# Mutating a nanobody against a Lactobacillaceae acyltransferase

The target is an acyltransferase from Lactobacillaceae, possibly a single domain of it.

Target sequence: MINLGTNGPPTKHDINSVLKTVGSKRQIFWINTRVPRHWQNTTNRLISQTAKKHANVHVVNWYRASKGHAGWFASDRVHVDLTGAIHYTHTLAAEIAKDLN

Starting nanobody binder, numbered sequentially rather than by an antibody scheme: QVQLVESGGGLVQAGGSLRLSCTASGYTFSTYDHAWYRQAPGKERELVAAISSGGIASYADSVKGRFTISRDNTKNTVSLQMDSLKPEDTAVYYCNALKIDYDEGSFEMFWGQGTQVTVSS

Modelled complex:
């Protein structure tokens, strides 16, 4: 599982390094981001494009799940609060259940 | 061996109440997050309510104010009190146990077999 959204878009080197380390047999759940940054959409597009190219990469759509839930974020609007952490965790869990069984 | 066993489902009229219970064994109950999910025919499984290992509860918008999740670490149970039930609450309800280590990128996740809840108009 990878969360790269709060630190800006990953490079192609970063993505390729993770893919080599994990291999094609293990499953990767890549969580997209909701951040008040101009690079948000670029990061989320890259995650989606990588998932289309690699069958073992699954998008965990936190961006959609967190829409309209400002109360799930700390005052910096980047990090989740306690309630947000529960929803973040279970957004991941729901995707795992869909894709693995 | 891990087991999660749901009970308390059934048929109820709109506006009625049900209480679901999930009894767990085979893992350290107190260190896991627990949740109730539901899946209606033709729909994806969706989170209904979750309760952290520390006792913090959260709810889907569609059930907030009507449903209450609770856990009893002594009895290894997680429960869902469902009040003011609507026909759109009709689904199979699943108990979930989850522990994620974000630093290692690993998880342990368990599911029950599900219990049917049917809300008639």
């Amino acid at each position: 599982m990878i969360n790269l959204g709060t630190n800006g878009p990953p490079t192609k080197h970063d993505i390729n390094s993770v893919l080599k380390t994990v291999g094609s047999k293990r499953q990767i759940f890549w969580i997209n981001t909701r951040v008040p940054r101009h690079w948000q959409n670029t990061t989320n597009r890259l995650i989606s494009q990588t998932a289309k190219k690699h069958a073992n990469v699954h998008v965990v759509n936190w961006y959609r799940a967190s829409k309209g839930h400002a109360g799930w974020f700390a005052s910096d609007r980047v990090h989740v609060d306690l309630t947000g952490a529960i929803h973040y965790t279970h957004t991941l869990a729901a995707e795992i259940a869909k894709d693995l069984n | 061996q891990v087991q999660l066993v749901e009970s308390g489902g059934g048929l109820v009229q709109a506006g009625g109440s049900l209480r679901l219970s999930c009894t767990a064994s085979g893992y350290t109950f107190s260190t896991y997050d627990h949740a109730w999910y539901r899946q209606a025919p033709g729909k994806e499984r969706e989170l209904v309510a979750a309760i952290s290992s520390g006792g913090i509860a959260s709810y889907a918008d569609s059930v907030k104010g009507r449903f209450t999740i609770s856990r009893d670490n002594t009895k290894n149970t997680v429960s869902l009190q469902m009040d003011s039930l609507k026909p759109e609450d009709t689904a199979v309800y699943y108990c979930n146990a989850l522990k994620i280590d974000y630093d290692e990128g690993s998880f342990e996740m368990f599911w029950g077999q599900g219990t049917q809840v049917t809300v008639s108009s």

All structures and binding effects described here are computed, and none is measured.

Step 1. What does Tyr102Ala, in the binder's CDR3 loop, do to the starting design, which serves as the first reference? Result: It is predicted to be harmful, and the reference stays. Tyr102 rests against target Tyr88 and hydrogen-bonds to target Thr89. The alanine variant cannot be placed reliably on the target, which suggests that a methyl group is too little to replace the ring.

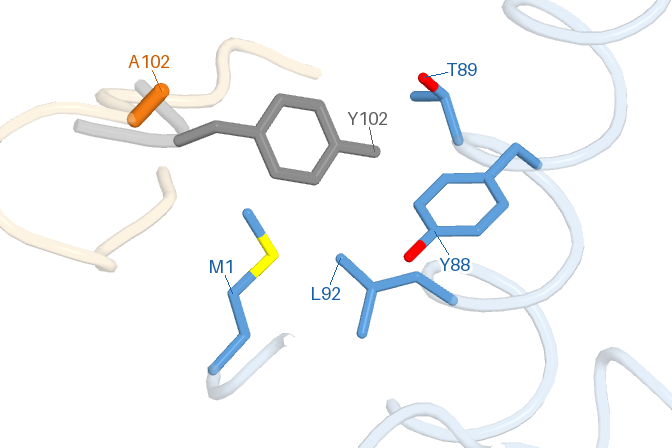
Binder mutation Tyr102Ala, with the old side chain in gray, the new one in orange, and target Met1, Tyr88, Thr89 and Leu92 in blue. The close-ups each come from a single predicted structure, whose polar contacts are dashed; the description keeps to bonds found in a majority of the models.

Step 2. How does Tyr102Leu fare at the same position? Result: The calculation disfavors it, so it is dropped. Leucine is hydrophobic, but it lacks the flat ring and the reach with which tyrosine meets target Tyr88 and Thr89. No dependable bound structure emerges, so greasiness alone appears insufficient here.

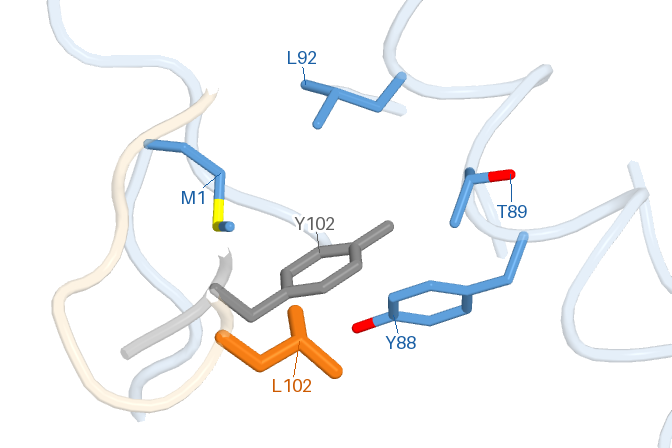
Tyr102Leu beside target Met1, Tyr88, Thr89 and Leu92.

Step 3. What follows from Ile56Arg+Asn96His, in CDR2 and CDR3 respectively? Result: The pair is a predicted gain and becomes the reference. Ile56 touches only target Ile86, whereas arginine also lies against target Leu82, plausibly using its long hydrocarbon stem. Binder Asn96 grazes target His90, and histidine adds a faint contact with target Ala93. Since the mutations arrive together, neither can take the credit alone.

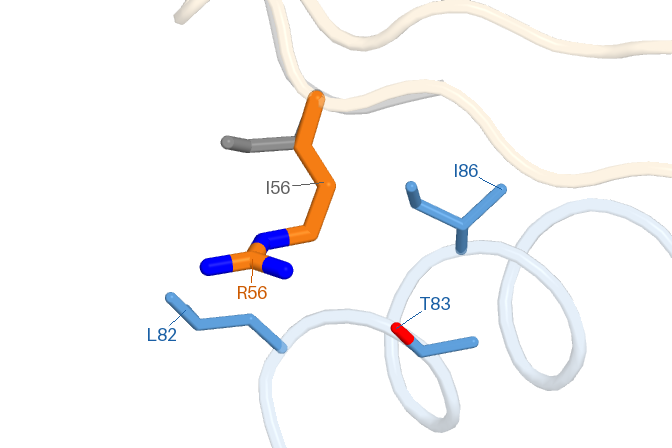
Ile56Arg near target Leu82, Thr83 and Ile86.

Step 4. What is the effect of Ile100Trp in CDR3? Result: It is a large predicted loss and is not kept. Binder Ile100 sits against Thr89 and Leu92 on a target helix. With tryptophan, the binder finds no convincing placement, perhaps because the bulky indole cannot fit the space that isoleucine fills.

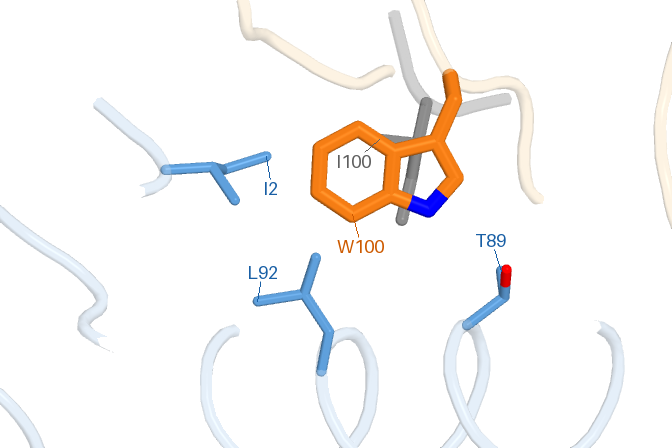
Ile100Trp laid onto the earlier design's pose, with target Ile2, Thr89 and Leu92.

Step 5. How does Arg56Tyr+Ile100Asn compare with the reference? Result: It is expected to be a much weaker binder and is set aside. In the reference, Arg56 covers target Leu82 and Ile86, while binder Ile100 covers target Thr89 and Leu92. The variant's position is too uncertain to show new contacts. A polar amide may be a poor partner for Leu92, but the tyrosine could share the blame.

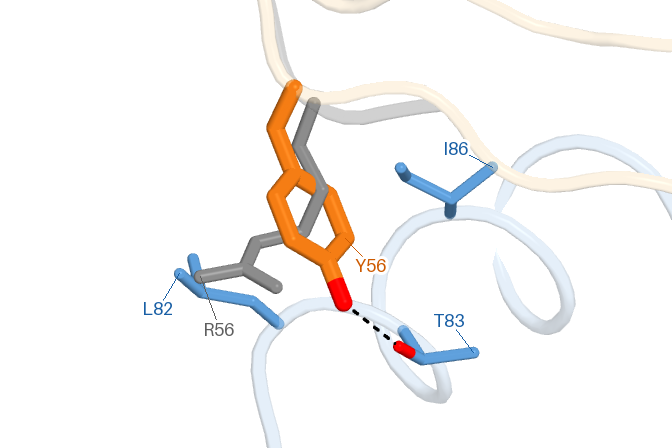
Arg56Tyr with target Leu82, Thr83 and Ile86.

Step 6. What happens with Ser52Phe in CDR2? Result: It is strongly disfavored by the calculation, and serine stays. Binder Ser52 has no consistent target contact in this reference, and the variant yields no trustworthy complex. Lost contacts therefore do not explain the result, although a large ring might crowd the target or the binder's own loop.

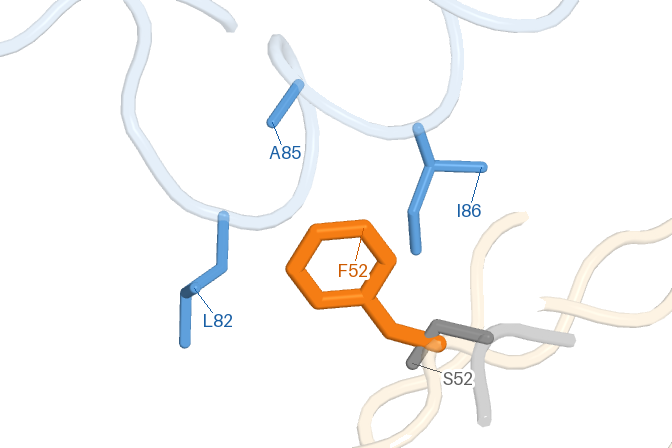
Ser52Phe near target Leu82, Ala85 and Ile86.

Step 7. How does the design respond to Met109Lys in CDR3? Result: The mutation is predicted to be very harmful and is discarded. Met109 lies across a nonpolar patch formed by target Ala93, Ile96 and Ala97. Lysine is similarly long and flexible, yet gives no reliable binding mode, probably because burying its charge on this patch is costly.

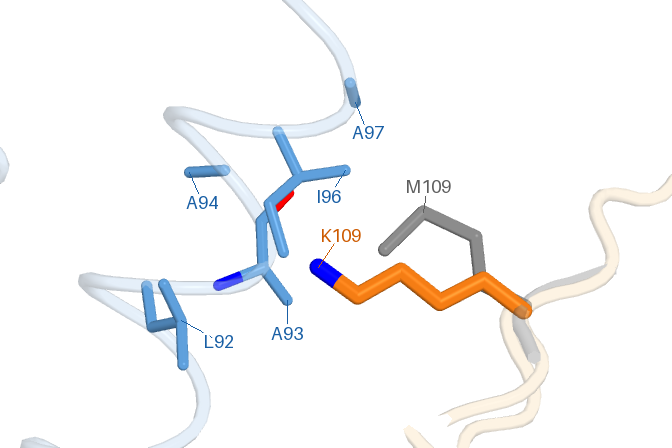
Met109Lys laid onto the earlier design's pose, with target Leu92, Ala93, Ala94, Ile96 and Ala97.

Step 8. What does Arg56His do in CDR2? Result: It is predicted to be helpful and joins His96 in the new reference. Histidine keeps arginine's contacts with target Leu82 and Ile86 and adds a hydrogen bond to target Thr83. A compact ring with polar nitrogens seems well suited to a spot where hydrophobic side chains flank a hydroxyl-bearing one.

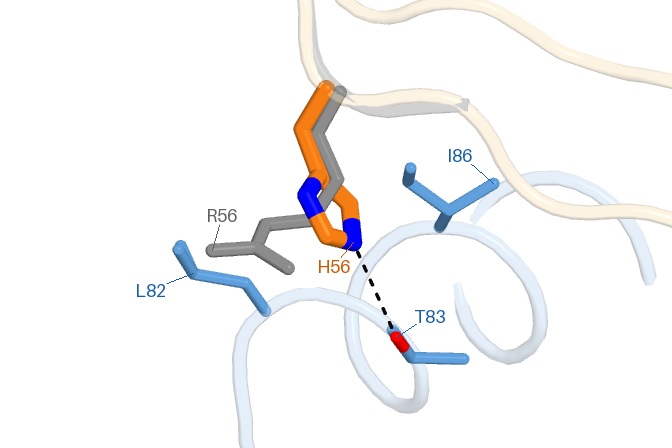
Arg56His beside target Leu82, Thr83 and Ile86.

Step 9. What comes of Phe107Met in CDR3? Result: This is a predicted loss, so the reference stands. Phe107 touches target Ile96 and Leu100, but methionine holds only the first, and binder Ser52 also loses a contact it makes with target Ile86 in this reference. The broad ring probably spans the two hydrophobic residues better than a thin, flexible chain can.

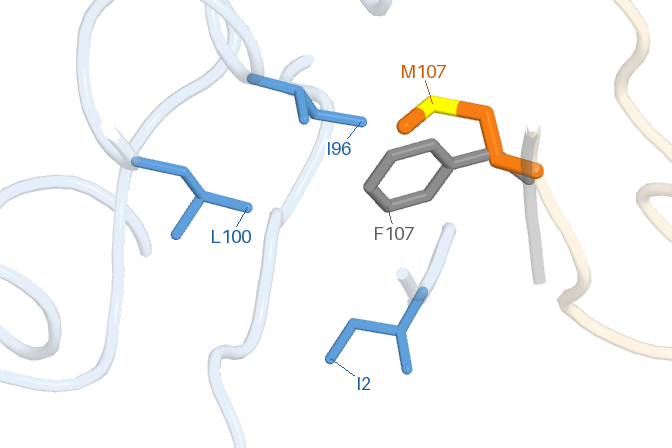
Phe107Met with target Ile2, Ile96 and Leu100.

Step 10. How does the CDR3 pair Tyr102Leu+Gly105His perform? Result: The calculation strongly disfavors it, and neither mutation is kept. Here Tyr102 contacts target Leu4, Tyr88 and Leu92 and hydrogen-bonds to Thr89, whereas leucine meets only target Met1. Gly105 brushes target Met1 and Ile2, and His105 forms a backbone-to-backbone hydrogen bond with Met1. These contacts at the chain's end apparently cannot replace those on the helix, though the histidine's own effect is not isolated.

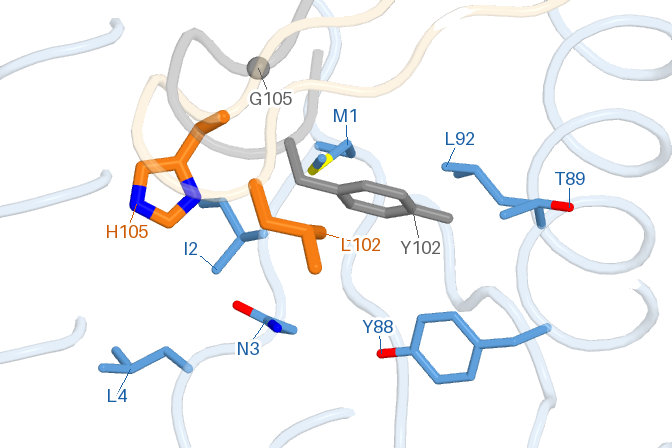
Tyr102Leu+Gly105His with target Met1 through Leu4, Tyr88, Thr89 and Leu92.

Step 11. What is the outcome of Tyr59Ser in CDR2? Result: The variant is expected to be a stronger binder and becomes the reference. Both tyrosine and serine only skim target His87. Elsewhere, binder Ser52 no longer packs against target Ile86, nor binder Leu98 against target Thr89. The contacts do not account for this gain.

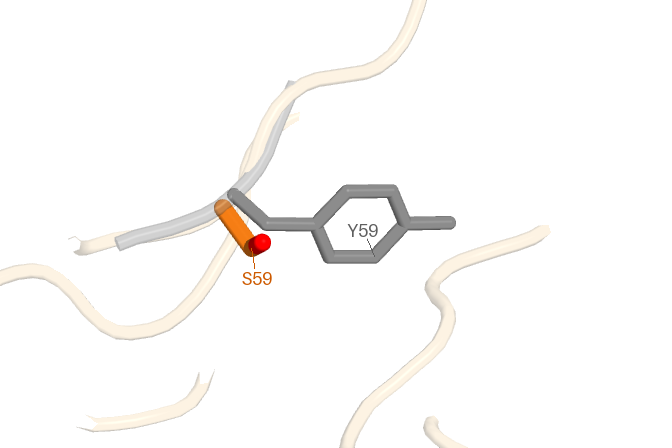
Tyr59Ser, with no target residue close enough to be drawn.

Step 12. Where does Ser52Gly+His56Asn, in CDR2, leave the design? Result: It is predicted to be harmful and is not carried forward. Glycine gives up serine's slight contact with target Ile86. Asparagine still meets target Leu82, but loses histidine's contact with Ile86 and its hydrogen bond to Thr83. That smaller footprint is a plausible cause, though glycine may also loosen the loop.

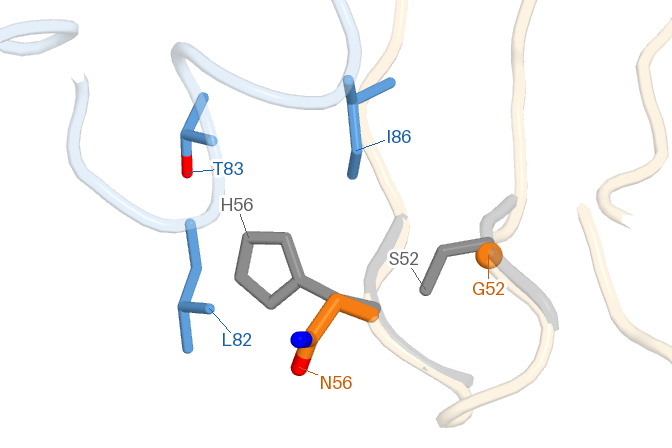
Ser52Gly+His56Asn near target Leu82, Thr83 and Ile86.

Step 13. What does Leu98Gln do in CDR3? Result: It brings a large predicted loss, and leucine stays. Binder Leu98 rests on target Ala93. Glutamine instead touches target Ile86 and Thr89, hydrogen-bonding to Thr89 and the backbone of Ala85. The binder shifts: its Phe107 gains target Leu92, but its Ile100 and Tyr102 both lose that residue, and Tyr102 loses its bond to Thr89. The new hydrogen bonds seem not to repay the disturbed packing.

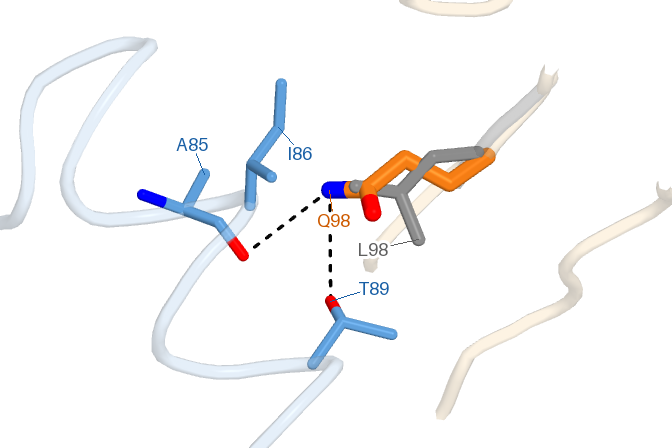
Leu98Gln, with the old binder laid onto the new pose, beside target Ala85, Ile86 and Thr89.

Step 14. How does His96Lys, in the binder's CDR3, fare? Result: It is predicted to be very harmful, leaving the reference unchanged. His96 makes only glancing contact with target His90 and Ala93, yet the lysine variant has no credible placement. Such light contacts hardly explain the loss, but a full positive charge may be poorly accommodated so near the helix.

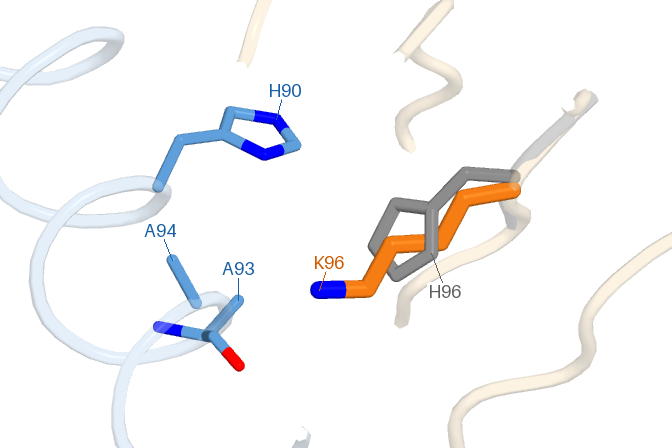
His96Lys laid onto the earlier design's pose, with target His90, Ala93 and Ala94.

Step 15. What is the effect of Tyr102Phe in CDR3? Result: It is predicted to be harmless but no real gain, so the reference keeps tyrosine. Phenylalanine retains the contact with target Leu92 while giving up target Tyr88 and the hydrogen bond to Thr89. Set beside the alanine and leucine variants, this suggests that the aromatic ring matters more than the hydroxyl.

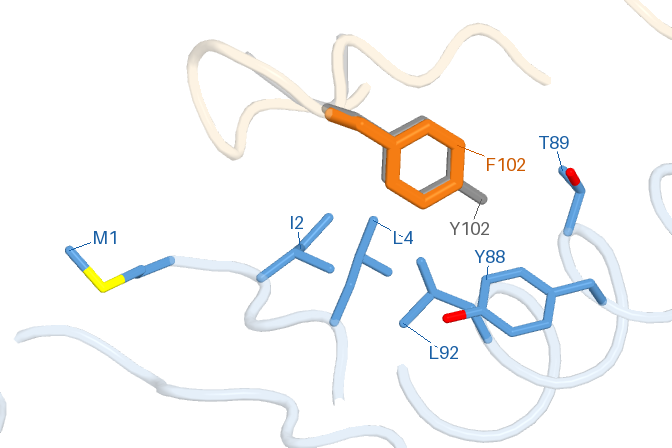
Tyr102Phe with target Met1, Ile2, Leu4, Tyr88, Thr89 and Leu92.

Step 16. What happens with Phe107Leu in CDR3? Result: The variant is expected to be a weaker binder and is dropped. Where phenylalanine lies against target Ile96 and Leu100, leucine only just reaches Ile96. As with methionine, a smaller hydrophobic side chain appears unable to cover this end of the helix.

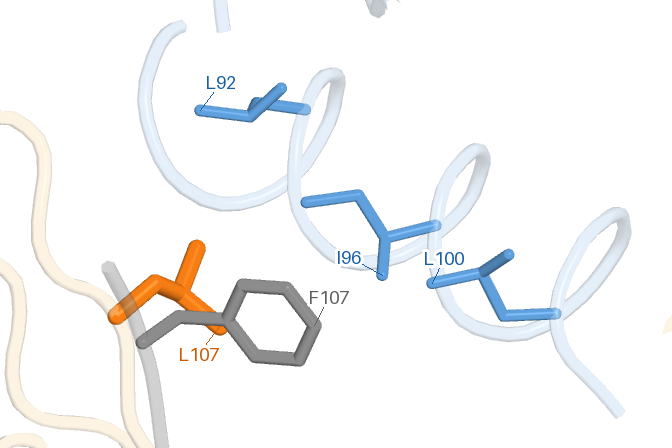
Phe107Leu beside target Leu92, Ile96 and Leu100.

Step 17. How does the CDR2 pair Ser52Gly+Ser58Asn compare with the reference? Result: It is a large predicted loss and is not adopted. Binder Ser52 merely grazes target Ile86, while Ser58 nestles against target Ile86 and His87 and hydrogen-bonds to the latter. The variant cannot be positioned with confidence. Asparagine may be too large for that close fit, but the glycine, never tried alone, may contribute.

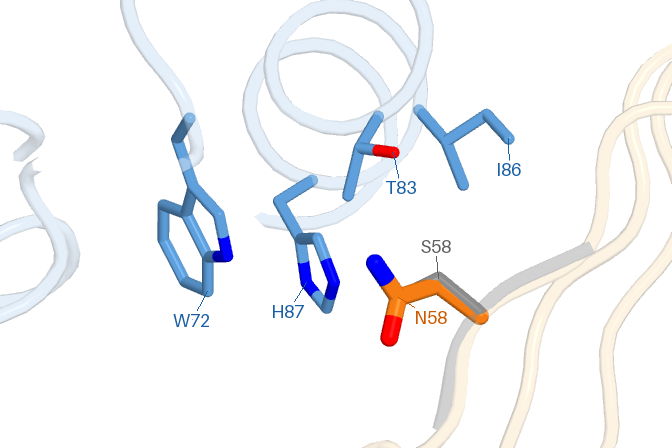
Ser58Asn near target Trp72, Thr83, Ile86 and His87.

The best design overall is the reference from step 11, which carries Ile56His+Tyr59Ser+Asn96His relative to the start. It is expected to be a much stronger binder than the starting design, and its interface is predicted with moderate confidence.

Final sequence: QVQLVESGGGLVQAGGSLRLSCTASGYTFSTYDHAWYRQAPGKERELVAAISSGGHASSADSVKGRFTISRDNTKNTVSLQMDSLKPEDTAVYYCHALKIDYDEGSFEMFWGQGTQVTVSS

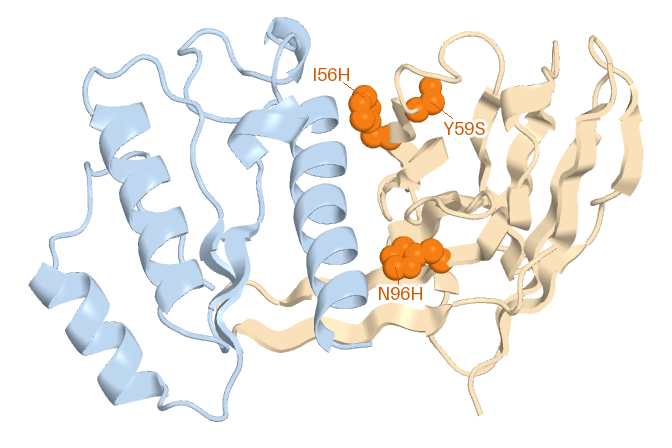
The whole final complex, with the target in pale blue, the binder in pale orange and the side chains that differ from the start as orange spheres.

The predictions favor a binder that covers the target's helical surface from Leu82 to Leu100 with well-fitted, mostly nonpolar side chains. In CDR3 they favor aromatic rings at binder position 102, where tyrosine or phenylalanine meets target Leu92, and at 107, where phenylalanine spans target Ile96 and Leu100. Binder Leu98, Ile100 and Met109 supply medium-sized hydrophobic groups for the strip formed by target Leu92, Ala93, Ile96 and Ala97.

In CDR2 the predictions favor histidine at 56, which combines packing against target Leu82 and Ile86 with a hydrogen bond to Thr83. Serine remains at binder positions 52 and 58, the latter bonding to target His87, and is preferred to tyrosine at 59 for unclear reasons. In the framework, Tyr37, Leu47 and Ala50 meet target His90, Asp61 bonds to target His69, and Trp111 rests on target Ala97, though no step tests these.

The calculations argue against lysine at binder positions 96 and 109, bulky rings at 52 and 100, nonaromatic replacements at 102 and 107, and a polar amide at 98. On this surface, an added hydrogen bond accompanies a predicted gain only when the existing packing is preserved.